# Side-chain swaps in a minibinder against a bacterial integron gene cassette protein

Target sequence: MKIFNFKSDLFKPYLPEECQVNPNVYGFEFCHWLSRELAQRSIYTSYPEFEDWGWFLEISDGDRELWICCMGELDNDEYVWKYYIKEHKSFWGKRKWTDAEISEIESKISDVLLSSNIKVAVDED

Starting binder: GLTKKELIEEGKKIAREFLEENGASSLIDEVLEDVTQVLKQIGKSSEDKLKDFVEQFILHNYPEYFN

Modelled complex:
């Protein structure tokens, strides 16, 4: 699984503190921006959703579901961000996402970030 | 205090007035949908500072229509 990371102030939190998932766990602002940028490129996601670890966007292709998982934190006065794509578990009998389909979405996200002068680093798990 | 539905409707009213006052009426439909969704997500936690939150949310996410 590829984990993408970058540093940027572009997604500085603006949600009220009590609306953040957990102390120093951010992602809404990144997800909200990303969902709009992807929509301009015909990739349609859910509105940002959250778990205890961060935020995510869901892409659904009928009964196949893919999550773009996004998380951020303030570390030594710098905002650091991570994202990765995972298949969300679906009913039995559903097709999986191919590596090519996932790579295409990863490429679009990297391109969108690069268009805002954000170059991502990739860590292989 | 306000119900969640009343909070959302008040937030939409604030958003509409803010856009009209700033010459951004072309954005009304898009922004009102976005404001509806964000207020659903954060619920009543924005109630005390609803106007400030809605205006800052719009300025942050739709900056190309403001100075």
């Amino acid at each position: 699984m590829k984990i993408f990371n970058f540093k940027s102030d572009l997604f500085k939190p603006y949600l009220p503190e009590e609306c953040q998932v957990n102390p120093n766990v951010y992602g809404f602002e990144f997800c909200h921006w990303l969902s709009r940028e992807l929509a301009q490129r015909s990739i349609y996601t859910s509105y940002p959703e959250f778990e205890d670890w961060g935020w995510f966007l869901e892409i659904s292709d009928g009964d196949r579901e893919l999550w773009i998982c996004c998380m951020g934190e303030l570390d030594n006065d710098e905002y650091v961000w991570k994202y990765y794509i995972k298949e969300h578990k679906s009913f039995w009998g559903k097709r999986k996402w191919t590596d090519a389909e996932i790579s295409e979405i990863e490429s679009k996200i990297s391109d969108v970030l690069l268009s805002s002068n954000i170059k991502v680093a990739v860590d292989e798990d | 205090g306000l119900t969640k539905k009343e909070l959302i409707e008040e937030g939409k009213k604030i958003a509409r007035e803010f856009l009209e006052e700033n010459g951004a009426s072309s954005l009304i439909d898009e922004v009102l949908e976005d404001v509806t969704q964000v207020l659903k997500q954060i619920g009543k936690s924005s109630e005390d500072k609803l106007k400030d939150f809605v205006e800052q949310f719009i300025l942050h996410n739709y900056p190309e229509y403001f100075n």

Every structure and outcome here reflects how a prediction model saw the interface, and none was measured in a lab.

## 1. F53T and F57Y

Both swaps fell in the binder's third helix, where Phe53 rested on target Leu15 and Pro16, and Phe57 on target Tyr14, Phe28 and His32. The candidate underperformed the starting design in silico, and no reliable pose emerged. Threonine probably covered too little of the nonpolar patch, although the added tyrosine hydroxyl could have contributed. The starting design remained the parent sequence.

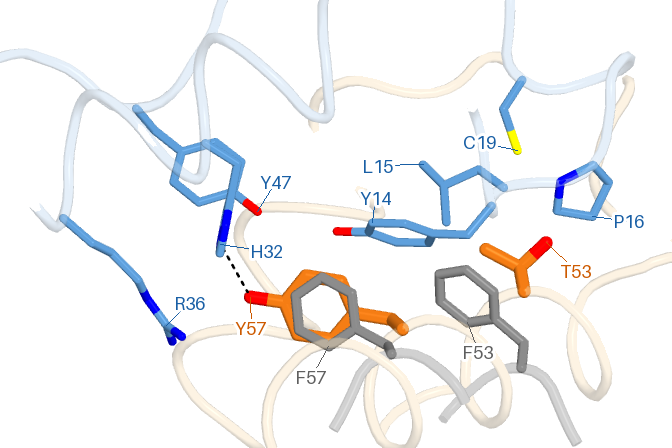
F53T and F57Y near target Tyr14, Leu15, Pro16 and His32, with old side chains in gray, new ones in orange and target residues in blue. In every panel, a dashed line is a polar contact in that particular model; the text counts only contacts that most of the models share.

## 2. D34S and Q37E

In the binder's second helix, Asp34 hydrogen-bonded to target His32 and Tyr47 and formed a salt bridge with Arg36, while Gln37 leaned on Tyr47. This pair was computed to be strongly unfavorable and was dropped. The binder's placement became uncertain, plausibly because serine lacked the reach and charge of aspartate, or because glutamate put a charge against the tyrosine ring.

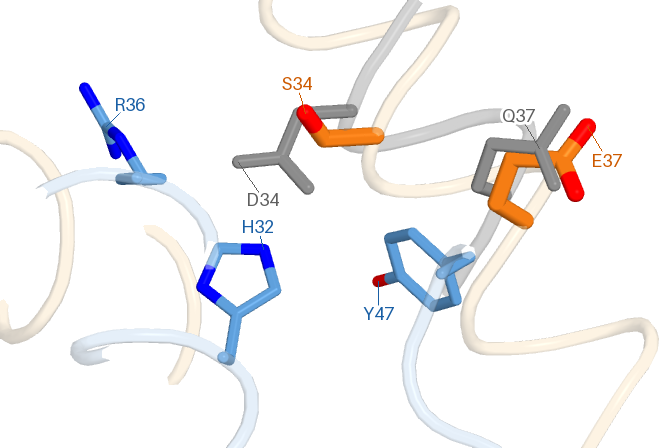
D34S and Q37E with target His32, Arg36 and Tyr47.

## 3. N61H and Y62E

Binder Asn61, at the end of the third helix, hydrogen-bonded to target Tyr14 and His32 and, through a backbone link, to Arg36. Tyr62, in the following loop, lay against Arg36 and hydrogen-bonded to it. The candidate underperformed badly in silico, with no trustworthy docking. Glutamate could in principle have paired with arginine, but losing both a compact amide and an aromatic face may have cost more.

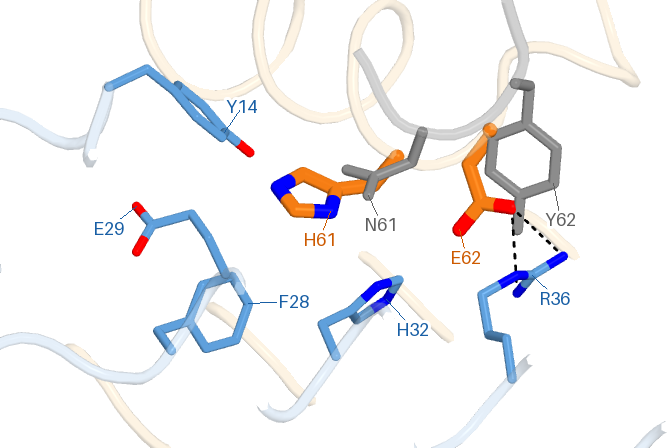
N61H and Y62E beside target Tyr14, His32 and Arg36.

## 4. D34T and F57L

These swaps replaced binder Asp34, the polar partner of target His32, Arg36 and Tyr47, and Phe57, which covered target Tyr14, Phe28 and His32. Together they were computed to be unfavorable, and the complex was poorly defined. Threonine, like serine, removed the carboxylate, a plausible cause, but this candidate could not separate that loss from the effect of leucine.

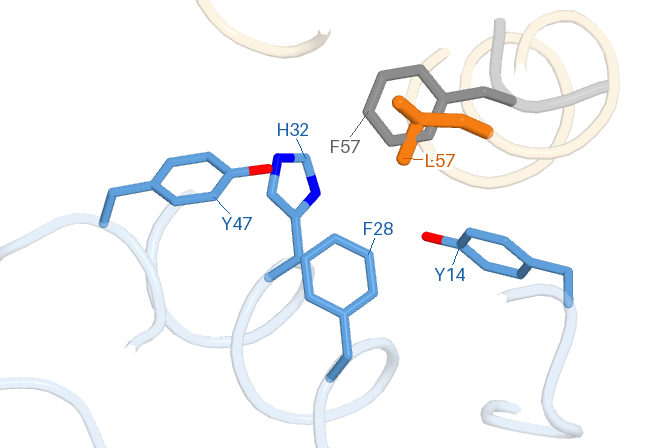
F57L among target Tyr14, Phe28, His32 and Tyr47.

## 5. Q37Y and I42V

Binder Gln37 touched target Tyr47, and Ile42, in the loop after the second helix, nestled against target Leu15 and Cys19. In silico, the candidate underperformed the parent sequence by a wide margin. No dependable pose was available to explain why. Valine may have left a hydrophobic gap, or the new tyrosine may have crowded Tyr47.

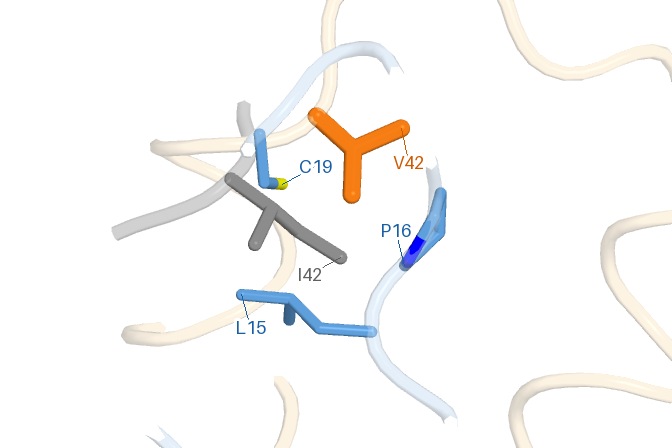
I42V next to target Leu15, Pro16 and Cys19.

## 6. I42W and N61Y

Large aromatics replaced binder Ile42, which contacted target Leu15 and Cys19, and Asn61, which bonded to target Tyr14, His32 and Arg36. The computed effect was highly unfavorable, and the model could not settle on a binding mode. Either ring might have been too large for its site, and tyrosine was unlikely to reproduce the short hydrogen bonds of asparagine.

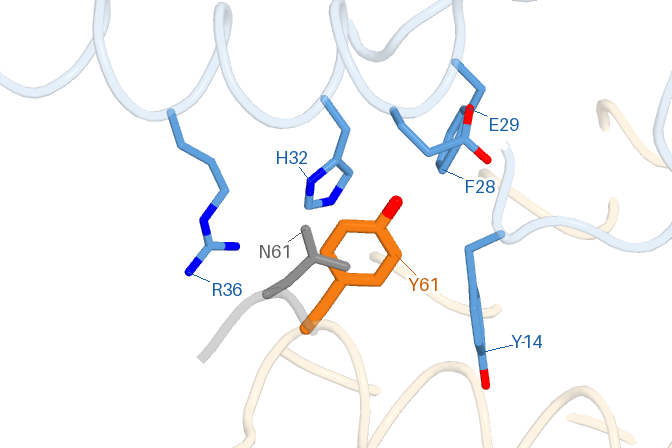
N61Y with target Tyr14, Phe28, His32 and Arg36.

## 7. D34E and Y62F

Binder Asp34, which engaged target His32, Arg36 and Tyr47, was lengthened by a methylene. Tyr62, which lay on target Arg36 and hydrogen-bonded to it, lost its hydroxyl. The candidate underperformed in silico and lacked a convincing pose. Both charge and ring had been preserved, which suggested that the exact placement of a polar group mattered at one site or both.

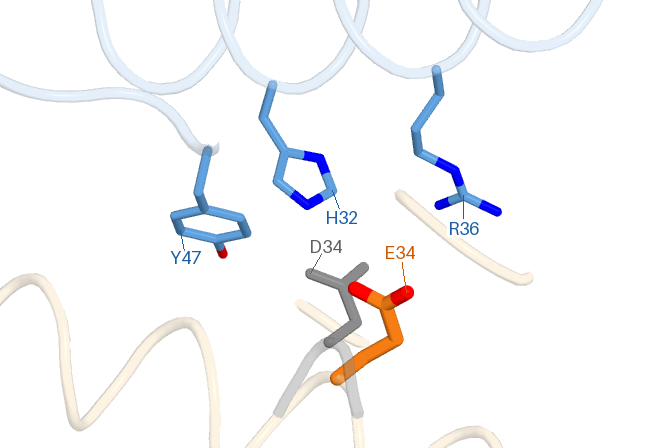
D34E facing target His32, Arg36 and Tyr47.

## 8. V38A and F57Y

Val38, in the binder's second helix, sat against target Phe28 and Tyr47, and Phe57 met the same Phe28 along with Tyr14 and His32. These swaps were computed to be very unfavorable, leaving the docking unresolved. Alanine probably stripped nonpolar cover from the target's rings. Tyrosine at 57 had again come with a shrunken neighbor, so its own effect stayed unknown.

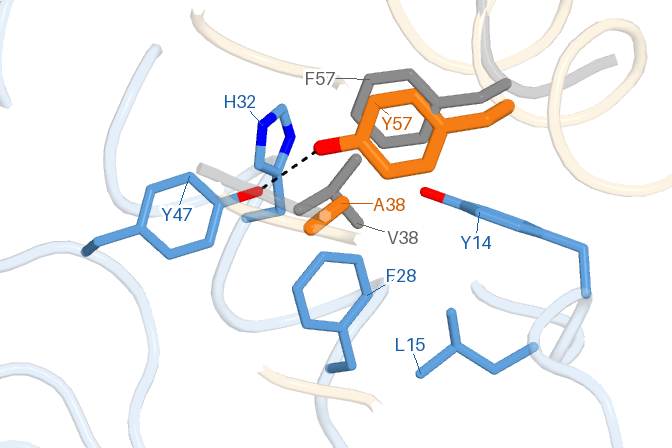
V38A and F57Y around target Tyr14, Phe28, His32 and Tyr47.

## 9. N61D and Y62Q

This candidate altered binder Asn61, hydrogen-bonded to target Tyr14 and His32, and Tyr62, which lay along target Arg36. It heavily underperformed the parent sequence in silico, without a credible pose. Aspartate kept the shape of asparagine but lost its side-chain hydrogen-bond donor, and glutamine offered arginine no ring. Either loss could have been responsible.

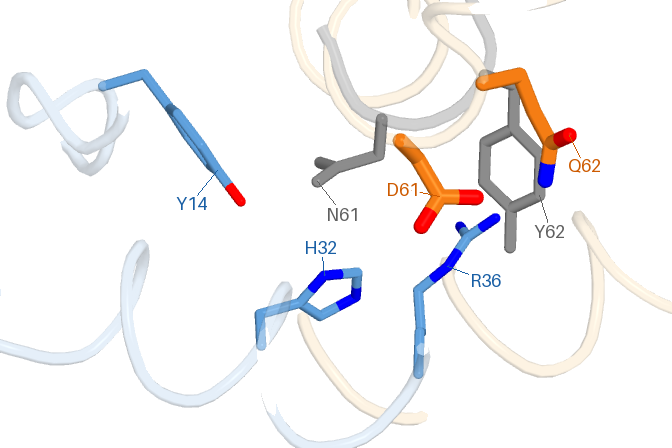
N61D and Y62Q near target Tyr14, His32 and Arg36, with the variant laid onto the parent sequence's pose.

## 10. Q37W and N61H

Tryptophan replaced binder Gln37 beside target Tyr47, and histidine replaced Asn61 in its polar network with target Tyr14, His32 and Arg36. The result was computed to be sharply unfavorable, and no firm arrangement of the chains appeared. Histidine at 61 had now fared poorly with different partners, hinting at a bad fit, though the bulky tryptophan was also a suspect.

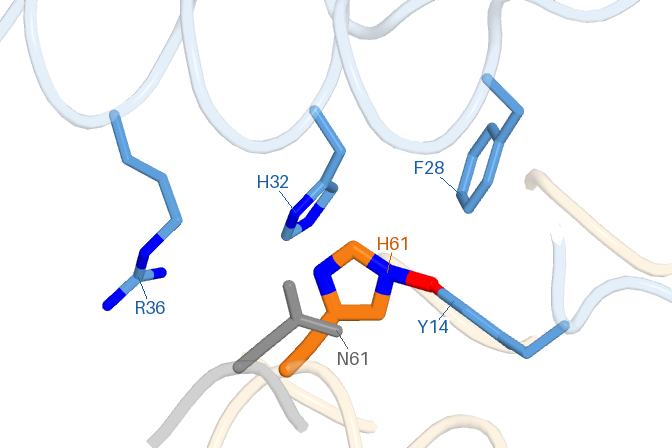
N61H alongside target Tyr14, Phe28, His32 and Arg36.

## 11. F53L and N61D

Binder Phe53 covered target Leu15 and Pro16, while Asn61 hydrogen-bonded to target Tyr14 and His32. With both swapped, the candidate underperformed severely in silico and could not be placed reliably. Leucine stayed hydrophobic but gave up the flat ring, and aspartate again removed a donor. The starting design was still the parent sequence.

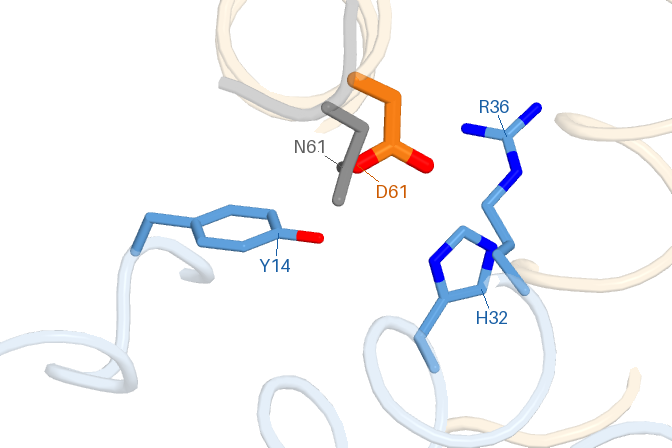
N61D with target Tyr14, His32 and Arg36.

## 12. Q41S and F57L

Gln41, at the end of the binder's second helix, hydrogen-bonded to the backbone of target Pro48, and Phe57 rested on target Tyr14, Phe28 and His32. This candidate outperformed the starting design in silico and became the parent sequence.

Ser41 only grazed target Pro48 and Phe50, while Leu57 kept the partners of phenylalanine. Elsewhere, binder Ser46 gained a hydrogen bond to target Glu18, Lys49 reached Pro16, and Phe53 reached Tyr14. Binder Asp34 lost its packing on His32 and its hydrogen bond to Tyr47. The smaller side chains may have let the binder settle toward the target loop running from Tyr14 to Glu18. Since F57L also appeared in candidate 4, its value was unclear on its own, and D34T looked the likelier problem there.

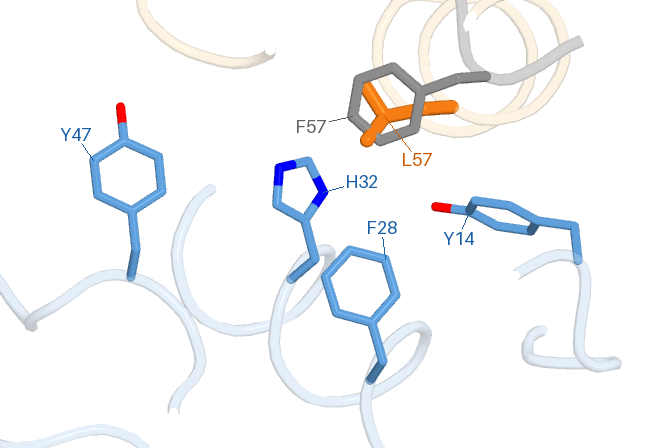
F57L against target Tyr14, Phe28, His32 and Tyr47.

## 13. I42N and F53V

In the new parent sequence, binder Ile42 touched target Leu15, and Phe53 spanned target Tyr14, Leu15, Pro16 and Phe28. Swapping both was computed to be deeply unfavorable, and the pose became uncertain. A polar amide and a short branched side chain probably left the greasy surface around Leu15 poorly covered.

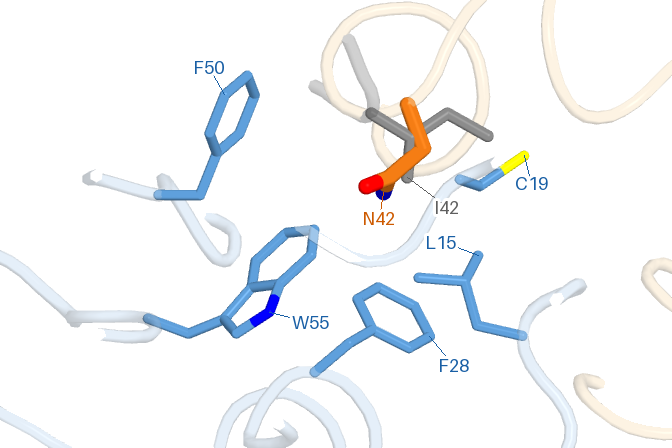
I42N near target Leu15, Cys19, Phe28 and Trp55, with the variant superimposed on the parent sequence's pose.

## 14. I42K and N61D

Charges replaced binder Ile42, on target Leu15, and Asn61, which hydrogen-bonded to target Tyr14 and His32 and lay against Arg36. The candidate underperformed by a large margin in silico, yielding no well-defined complex. Burying lysine in a nonpolar site would have been costly, and aspartate at 61 had accompanied a large setback each time it appeared.

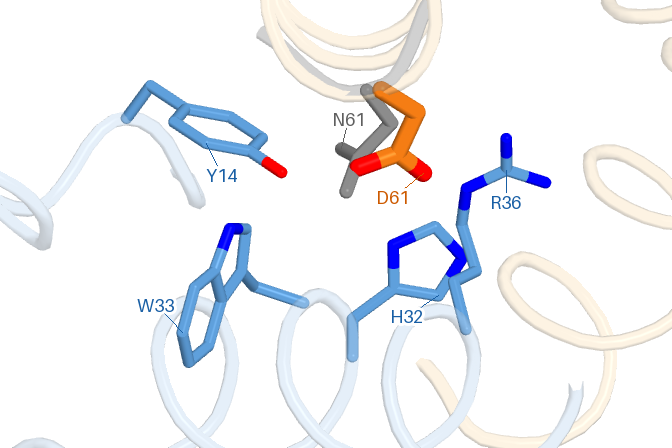
N61D near target Tyr14, His32, Trp33 and Arg36, with the variant overlaid on the parent sequence's pose.

## 15. E30P and S41Y

In the binder's second helix, Glu30 formed a salt bridge with target Arg36, and Ser41 brushed target Pro48 and Phe50. The pair was computed to be strongly unfavorable, with no dependable docking, and was discarded. Proline removed the charge and may have distorted the helix, while tyrosine may not have fitted beside Pro48.

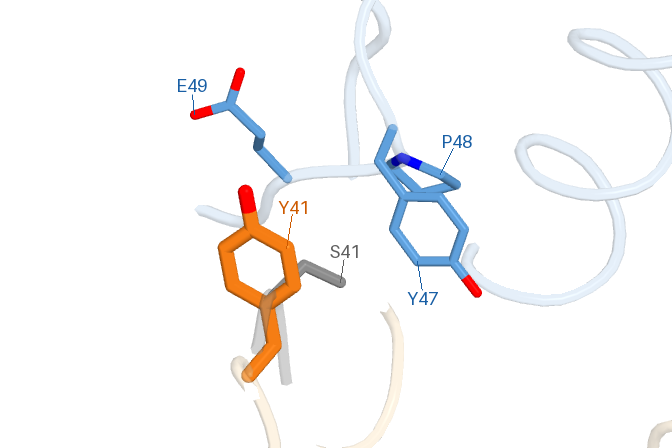
S41Y beside target Tyr47, Pro48 and Glu49.

## 16. L32Q and G43K

Binder Leu32, in the second helix, had no lasting contact with the target, and Gly43, in the following loop, only skimmed target Phe50. The candidate outperformed the parent sequence in silico, and both swaps were carried forward.

Gln32 likewise stayed off the interface. Lys43 lay against target Cys19 and Phe50 and hydrogen-bonded to the backbone of Gln20, a job suited to a long hydrocarbon stem with a polar tip. Meanwhile, binder Lys49 lost a salt bridge with target Glu18, and Leu57 lost touch with Phe28. The new lysine contacts were the most visible explanation, though an indirect effect of L32Q could not be excluded.

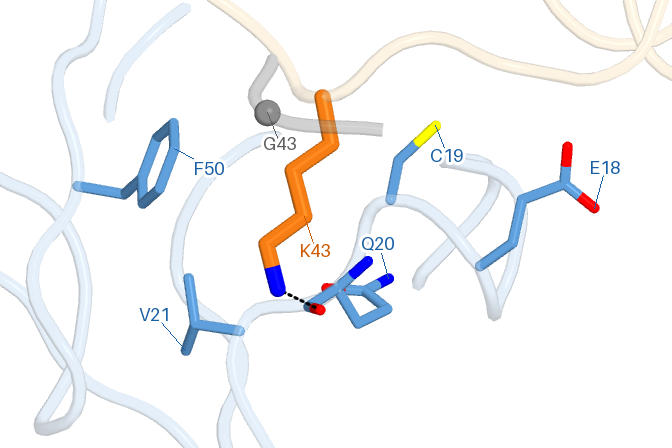
G43K with target Cys19, Gln20 and Phe50.

## 17. K49E and L57D

In the binder's third helix, Lys49 leaned on target Pro16, and Leu57 on target Tyr14 and His32. These swaps were computed to be favorable, making this candidate the parent sequence.

Glu49 kept the Pro16 contact despite the reversed charge. Asp57 hydrogen-bonded to target Tyr14 and His32 while fitting against Tyr14 and Phe28. Binder Asp34 regained its hydrogen bond to target Tyr47 and also rested on that ring, and His60 bonded to the backbone of target Leu10. Tyrosine and histidine carry polar groups, so a short carboxylate may have satisfied partners that phenylalanine and leucine merely covered. Neither swap was tested alone.

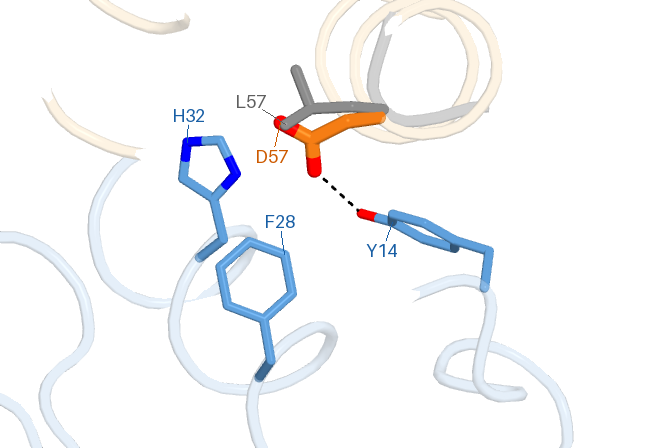
L57D among target Tyr14, Phe28 and His32.

## 18. D34E and E49N

Binder Asp34 now lay on target Tyr47 and hydrogen-bonded to it, while Glu49 touched target Pro16. In silico, this candidate greatly underperformed the parent sequence and had no reliable pose, so it was set aside. Glutamate may have overshot the geometry that suited aspartate, in line with candidate 7, or asparagine may have been too short to cover Pro16.

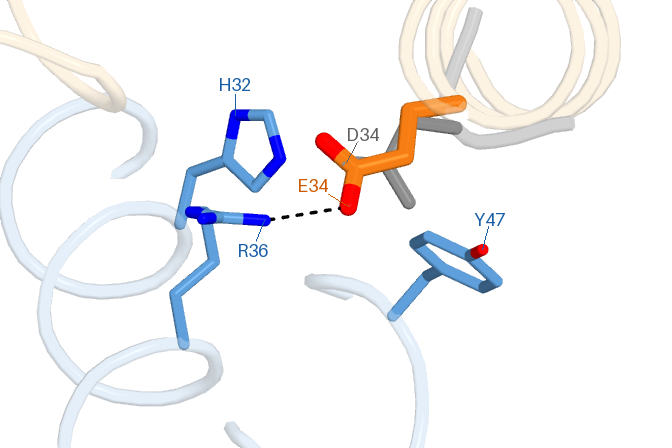
D34E next to target His32, Arg36 and Tyr47.

## The final design

Candidate 17 was the best overall and far outperformed the starting design in silico, with a confidently predicted interface. It differed from the start by L32Q, Q41S, G43K, K49E and F57D.

Final binder: GLTKKELIEEGKKIAREFLEENGASSLIDEVQEDVTQVLKSIKKSSEDELKDFVEQDILHNYPEYFN

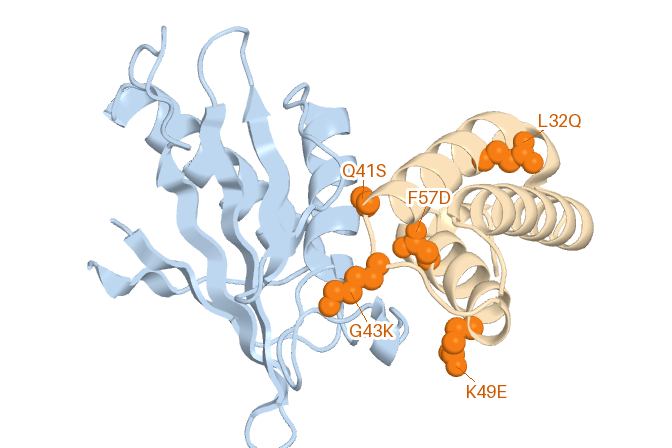
The final complex, with the target in pale blue, the binder in pale orange and side chains that differ from the start as orange spheres.

## What the predictions favored against this target

The predictions favored a close-fitting hydrophobic center. Binder Val38 covered target Phe28, His32 and Tyr47, Ile42 met Leu15, Phe28 and Trp55, and Phe53 spanned Tyr14, Leu15, Pro16 and Phe28. Every candidate that shrank these side chains, or made position 42 bulky or polar, underperformed.

Around that center, they favored precisely sized polar groups. Binder Asp57 bonded to target Tyr14 and His32, Asn61 to His32, Asp34 to Tyr47, and His60 to Tyr14 and the Leu10 backbone. Target Arg36 was held by binder Glu30, Asn61 and Tyr62. Along the rim, the best design used a small Ser41 at the target's Pro48 backbone, Ser46 at Glu18, and a long Lys43 reaching Cys19, Gln20 and Phe50.

Swaps always came in pairs, so each single-position lesson remained an inference. With that caveat, the predictions argued against large rings at binder positions 37 and 41, proline in the second helix, and replacing Asp34, Asn61 or Tyr62, even with close chemical relatives.